User: The target is a bacterial ParB/Sulfiredoxin domain-containing protein, and the binder is a nanobody. How does the starting design sit on it?

Target: MKPPLRRIHSDQTLEAGSNGVALEYWRKQPTDDIVNSLQPGQPEPLTVTSDGRILNGNTRIKVLEERGFDVNSLPREVLP

Starting design: EVQLVESGGGLVQAGGSLRLSCVASGIDVEESLLAWYRQPPGNERDWVATIYDTYLDYADSVKGRFTVSRDNAKNTLYLQMNSLEPEDTATYYCWDVDDDIWGQGTLVTVSS

A model of the two together, with the target as the first chain:
Amino acid sequence: MKPPLRRIHSDQTLEAGSNGVALEYWRKQPTDDIVNSLQPGQPEPLTVTSDGRILNGNTRIKVLEERGFDVNSLPREVLP
Amino acid sequence: EVQLVESGGGLVQAGGSLRLSCVASGIDVEESLLAWYRQPPGNERDWVATIYDTYLDYADSVKGRFTVSRDNAKNTLYLQMNSLEPEDTATYYCWDVDDDIWGQGTLVTVSS
């Protein structure tokens, strides 16, 4: 049983500064492309701690959540 | 009680280098999920880097110029900043993610 994903970057953090540029980019991408980019084996996979904290993928997960996607179903690369 | 204290900020010319320190108490930096953030004057805080165990990740704007490291014996997190640009001017904070504890920040000013 996997714990729920937990973003470590707030909405305010992701919407501002250089993170806001990345958020703008991902908001323009099709859902399938975002999901594919997060898969294990990709250059920037969804990477989490064992209790579900997101180390890599915070911006992409935020976009998927905005779209109503079930992000907790996604495969993860889990660090110890 | 968890406490984080940043230091090492100052005035530096563009192209220069600084090393920031974040001394921790109440946690072990070796086992903690920690981050560096910065707040440019008049702007929101912006993520710089994350460290957890052996995992390191950096904002695109600082990759190749900034490096995070730890000295576990001193319970200290470092941010080595090279090739500084005026756009790096900000107050830099370390953050204990799980405890939601921030340091008081250290100011870095990069002059052209």
């Amino acid at each position: 049983m996997k714990p729920p994903l937990r973003r470590i970057h707030s909405d305010q953090t992701l919407e501002a500064g250089s993170n806001g540029v990345a958020l703008e980019y991902w908001r323009k991408q099709p859902t399938d492309d975002i999901v594919n980019s997060l898969q294990p084996g990709q250059p920037e996979p969804l990477t989490v701690t064992s209790d579900g904290r997101i180390l890599n993928g915070n911006t992409r997960i935020k976009v998927l959540e905005e779209r109503g996607f079930d992000v907790n179903s996604l495969p993860r690369e889990v660090l110890p | 009680e968890v406490q984080l204290v940043e230091s090492g900020g100052g005035l530096v010319q563009a192209g220069g280098s600084l090393r920031l320190s974040c001394v921790a108490s109440g946690i072990d930096v070796e086992e903690s999920l920690l981050a560096w953030y910065r707040q440019p004057p008049g702007n929101e805080r912006d993520w710089v880097a994350t460290i957890y165990d052996t995992y390191l990740d950096y904002a695109d704007s600082v990759k190749g110029r900034f490096t995070v490291s730890r000295d576990n014996a001193k319970n200290t997190l470092y941010l080595q900043m090279n090739s500084l640009e005026p756009e790096d001017t900000a107050t830099y904070y370390c953050w204990d993610v799980d405890d939601d504890i921030w340091g008081q920040g250290t100011l870095v000013t990069v002059s052209s």

Model: Every complex here is a computer model, and every binding outcome a prediction drawn from it. Numbering runs sequentially along each chain, without an antibody scheme.

In CDR1, binder L33 lies against target I8, R53 and L55. In CDR2, Y52 rests on target T49 and L55, while Y55 covers target T47, L55 and L79 and hydrogen-bonds to the L55 backbone. In CDR3, W95 and V97 meet target I8, and D98 forms a salt bridge with target R53. The framework contributes too: Y37, W47, E44 and D46 reach a stretch of the target that includes H9, T13, A16 and S18.

User: What does Y52E do in the first trial?

Model: Predicted binding is weaker. The tyrosine lies against target T49 and L55, and with glutamate the complex has no reliable placement. A charged group is probably a poor substitute for a ring on that largely nonpolar surface.

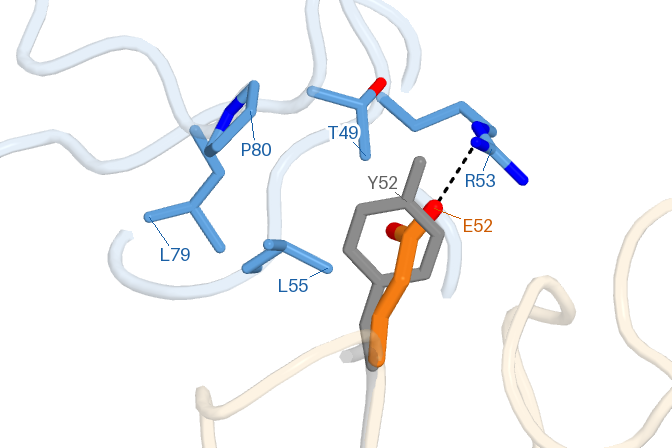
Y52E near target T49, L55 and L79, with the old side chain gray, the new one orange and target residues blue. Here and below, any dashes link polar atoms that lie close in one sampled model; the discussion ignores those that don't recur across predictions.

User: What about D98W+D100N?

Model: The modelled interaction gets weaker, and the binding mode becomes uncertain. Both mutations remove negative charge from CDR3. Losing the salt bridge from D98 to target R53 is a plausible cause, since D100 has no steady partner, but the two are not tested separately.

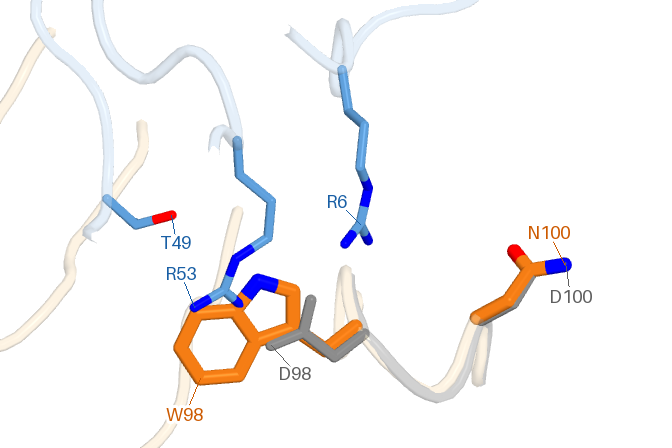
D98W+D100N overlaid on the earlier pose, with target R6, T49 and R53.

User: And V97S?

Model: It weakens predicted binding. Valine touches target I8, whereas the serine variant finds no dependable position. Serine may give up that contact without offering anything in exchange.

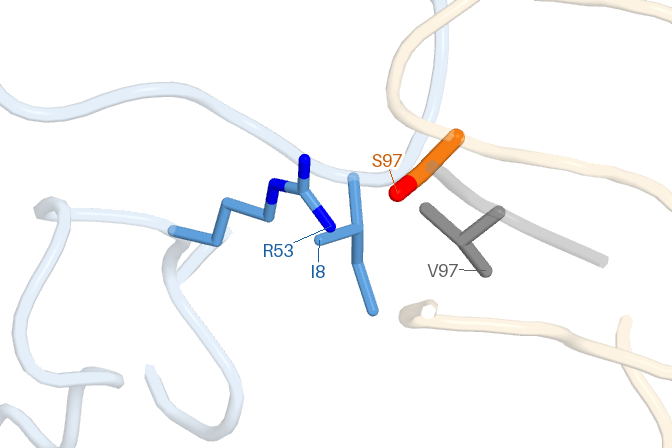
V97S beside target I8 and R53.

User: How does T50R fare?

Model: The modelled interaction is weaker. This CDR2 threonine only grazes target I8 and H9, and the arginine variant cannot be placed reliably. There may be too little room for a long, positive side chain.

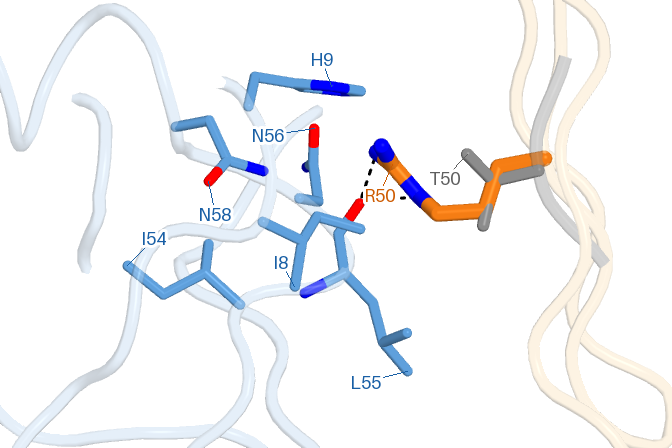
T50R among target I8, H9, L55 and N56.

User: What happens with L33Q?

Model: Predicted binding weakens, with no settled arrangement for the complex. Leucine sits among target I8, R53 and L55, so glutamine would probably bury a polar amide where hydrocarbon fits better.

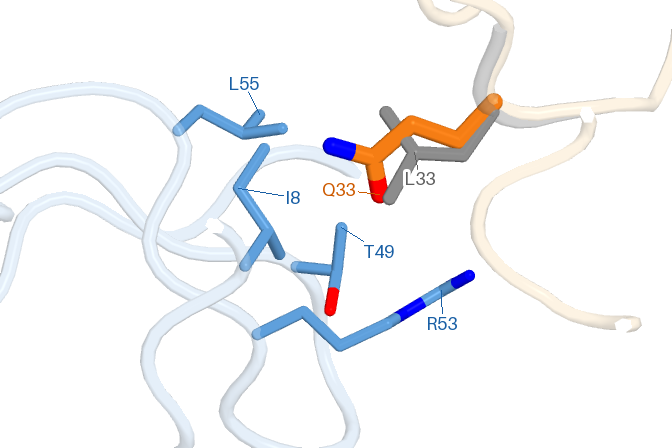
L33Q overlaid on the earlier pose, with target I8, R53 and L55.

User: What does Y52R+D98V give?

Model: A weaker modelled interaction and an uncertain pose. The pair removes both the ring on target T49 and L55 and the salt bridge to target R53. Either loss could be responsible, and the starting design remains the current lead.

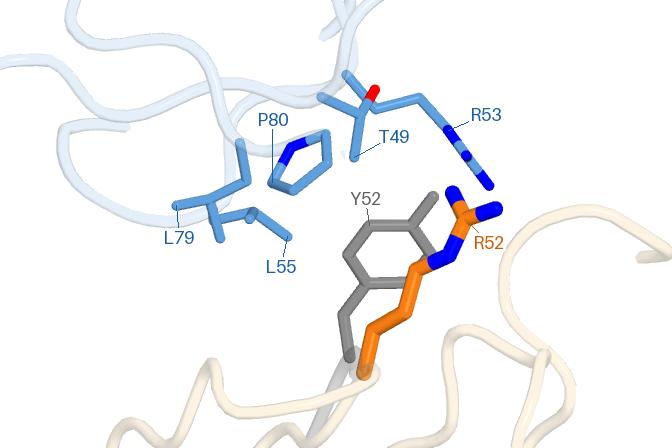
Y52R overlaid on the earlier pose, with target T49, R53 and L55.

User: How about L33I+A59Q?

Model: Predicted binding is stronger, and this becomes the current lead. Isoleucine keeps position 33 hydrophobic and in contact with target R53 and L55, though it lets go of I8. In CDR2, where A59 has no steady partner, the longer glutamine hydrogen-bonds to target S18. Binder Y52 also gains a hydrogen bond to the backbone of target P80. The new bonds may explain the gain, but neither mutation can be credited alone.

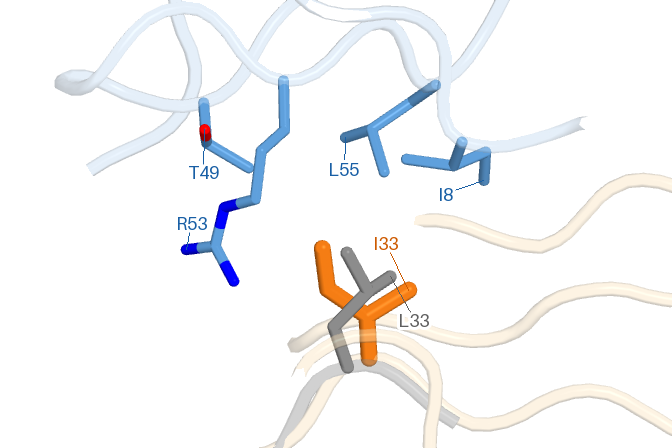
L33I with target I8, T49, R53 and L55.

User: What does Y52R+D57L do to that lead?

Model: The modelled interaction gets weaker, and its geometry is unresolved. Binder Y52 spans target T49, L55 and L79 and bonds to P80, while D57 in CDR2 merely brushes target N56. Losing the tyrosine seems the likelier cause, though the leucine may contribute.

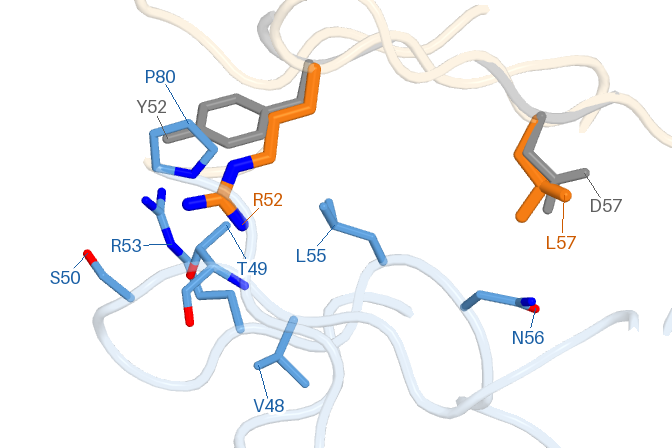
Y52R+D57L overlaid on the earlier pose, with target T49, L55, N56 and P80.

User: And Y55F?

Model: Predicted binding is essentially unchanged, so the current lead stays. Phenylalanine loses the hydrogen bond to the target L55 backbone and the contact with T47, but keeps L55 and L79 and adds N56. The hydroxyl appears dispensable.

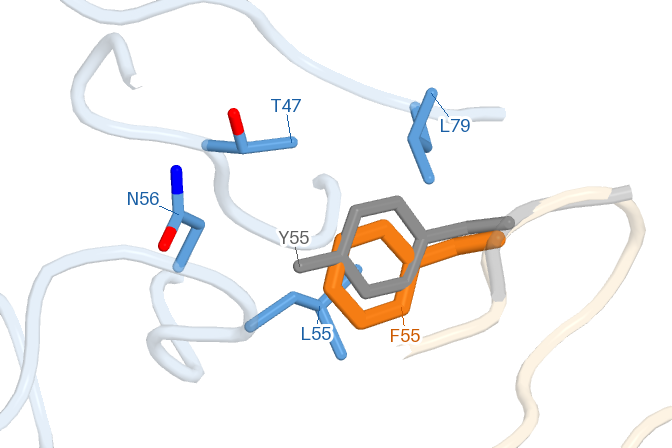
Y55F with target T47, L55, N56 and L79.

User: What comes of Y55F+D57N+V97D?

Model: The modelled interaction gets much stronger, and all three mutations enter the current lead. Binder F55 covers target T47, L55, N56 and L79, while N57 only skims L55 and N56. D97 keeps valine's contact with target I8 and adds a salt bridge to R53. Binder I33 and W95 also gain contact with target I8.

Since Y55F alone changes little, the salt bridge is an attractive explanation, and it suggests that position 97 need not be hydrophobic. Still, no trial isolates V97D from D57N.

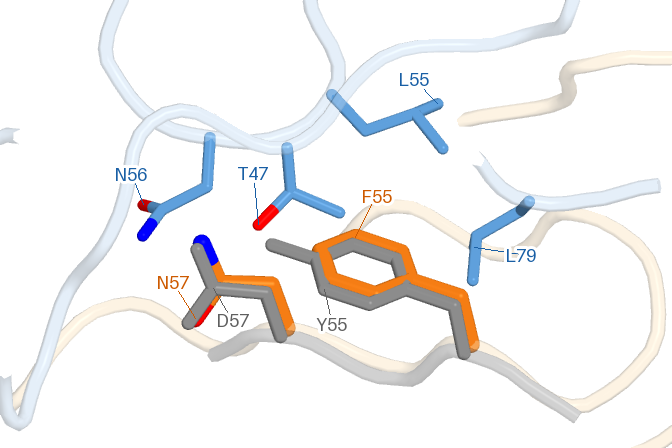
Y55F and D57N near target T47, L55, N56 and L79.

User: What is the effect of T50K?

Model: Predicted binding is far weaker. Threonine's light touch on target I8 and H9 gives way to a complex with no trustworthy pose. As with arginine, length or positive charge may be the difficulty.

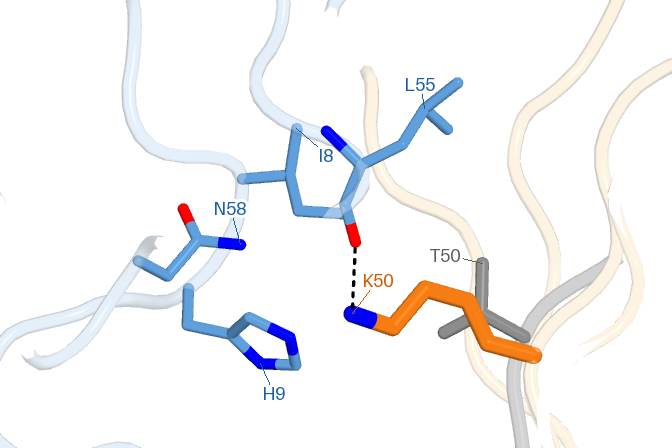
T50K near target I8, H9, L55 and N58.

User: And T50E+N57A+D97S?

Model: This weakens the modelled interaction. Binder E50 gains a hydrogen bond to target H9, so a longer side chain can fit there. However, A57 has no steady contact, and S97 loses the salt bridge to target R53 and hardly reaches I8. Binder W47 also comes away from target H9, and W95 from I8. These losses seem to outweigh the new bond, though each mutation's share is unknown.

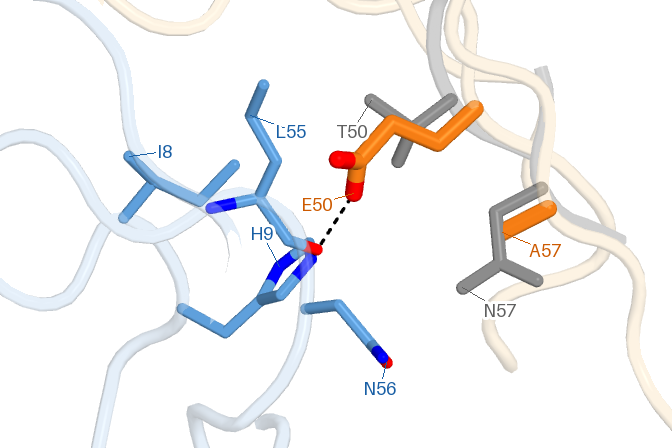
T50E and N57A with target I8, H9, L55 and N56.

User: How does F55S+N57M+D98Y turn out?

Model: Predicted binding becomes much weaker, and the nanobody has no clear placement. Serine removes the ring lying over target L55 and L79, tyrosine removes a salt bridge to target R53, and methionine replaces a marginal contact. The first two look costly, but the trial cannot separate them.

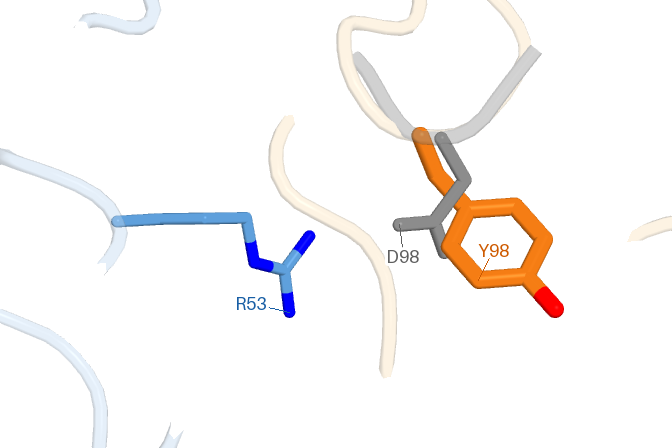
D98Y overlaid on the earlier pose, with target R53.

User: What about Y52V?

Model: The modelled interaction gets far weaker, leaving the pose in doubt. Valine is nonpolar, but probably too short to span target T49, L55 and L79, and it has no hydroxyl to offer P80. Hydrophobicity alone does not seem enough here.

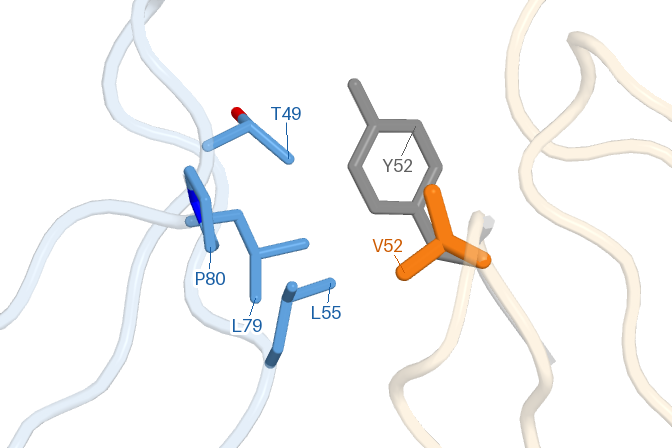
Y52V with target T49, L55, L79 and P80.

User: What does D53Y do?

Model: It strengthens predicted binding and joins the current lead. The CDR2 aspartate scarcely reaches target P80, whereas tyrosine rests against it. Binder Y52 now lies against that proline too, in place of its hydrogen bond. Aromatic rings often pair well with proline, which may explain the gain.

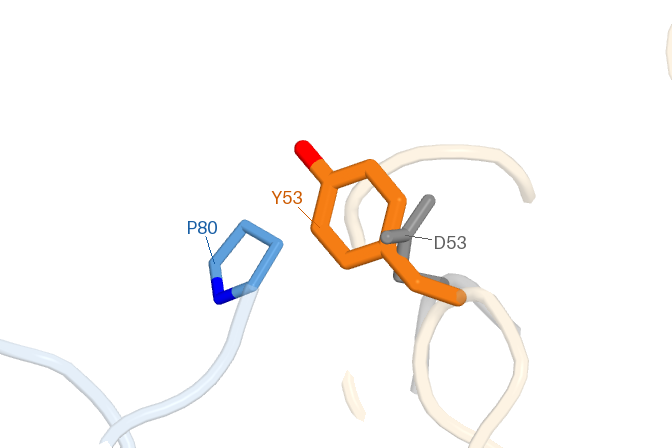
D53Y beside target P80.

User: And W95L?

Model: Predicted binding is much weaker. Tryptophan contacts target I8, but leucine finds no steady partner. Binder I33 also loses target I8, and Y37 loses target T13, suggesting that the large ring supports the surrounding interface.

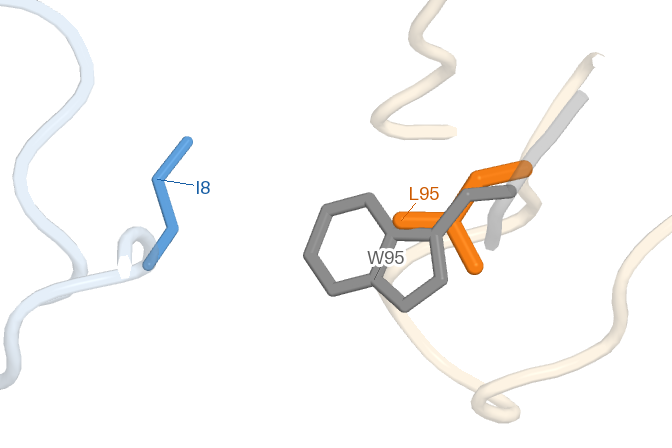
W95L beside target I8.

User: How does Y52V+Q59N do?

Model: The modelled interaction is far weaker, with no dependable pose. Valine replaces the ring contacting target T49, L55, L79 and P80, and the shorter asparagine might miss glutamine's bond to target S18. Y52V is already very damaging alone, so this says little about Q59N.

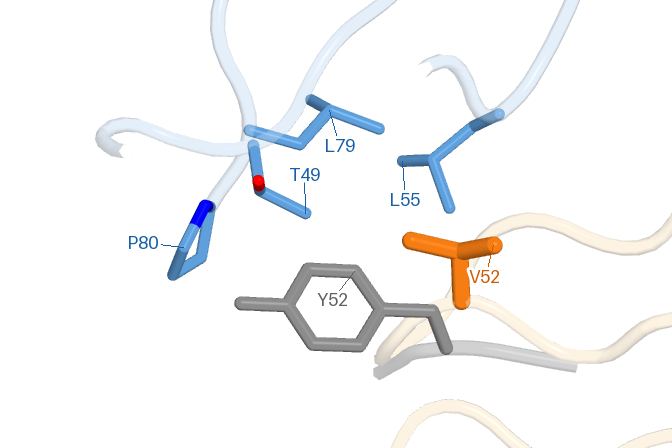
Y52V overlaid on the earlier pose, with target T49, L55, L79 and P80.

User: What happens with Y52S+D97K?

Model: Predicted binding gets much weaker, and the arrangement is again uncertain. Serine strips away the ring at position 52. In the current lead, D97 touches target I8 and forms salt bridges with both R6 and R53, so lysine would probably turn attraction into repulsion. Either mutation could account for the drop.

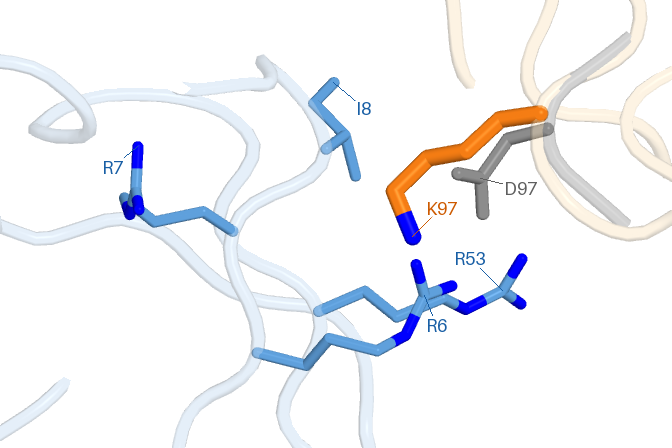
D97K overlaid on the earlier pose, with target R6, I8 and R53.

User: Which design comes out best, and what does this target want?

Model: The best carries L33I+D53Y+Y55F+D57N+A59Q+V97D. Its predicted binding is much stronger than the starting design's, and its interface is modelled with confidence.

Final design: EVQLVESGGGLVQAGGSLRLSCVASGIDVEESILAWYRQPPGNERDWVATIYYTFLNYQDSVKGRFTVSRDNAKNTLYLQMNSLEPEDTATYYCWDDDDDIWGQGTLVTVSS

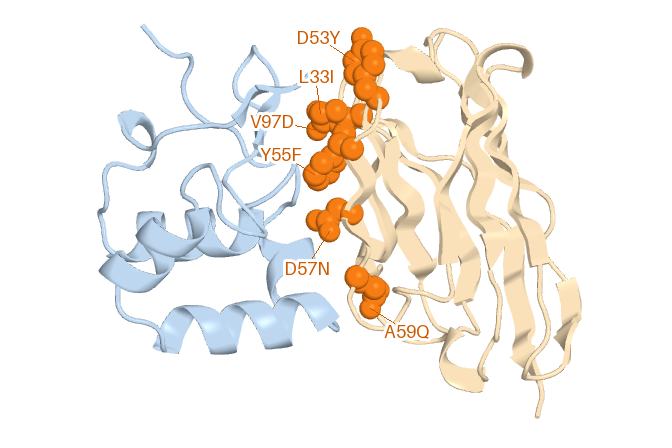
The whole final complex, with the target pale blue, the binder pale orange and side chains that differ from the start as orange spheres.

The predictions favor aromatic CDR2 residues over target T49, L55, L79 and P80: tyrosine at binder positions 52 and 53, and phenylalanine or tyrosine at 55. Around target I8, they favor tryptophan at binder 95 and a hydrophobic residue at 33.

Binder aspartates at 97 and 98 complement target R6 and R53, and Q59 bonds to target S18, although the evidence for these comes from combined mutations. Framework Y37 and W47 stay against target H9 and are never varied.

The predictions argue against arginine or lysine at binder 50, glutamine at 33, a smaller or charged replacement for Y52, and leucine for W95. More tentatively, they disfavor losing the ring at 55 or the negative charges at 97 and 98.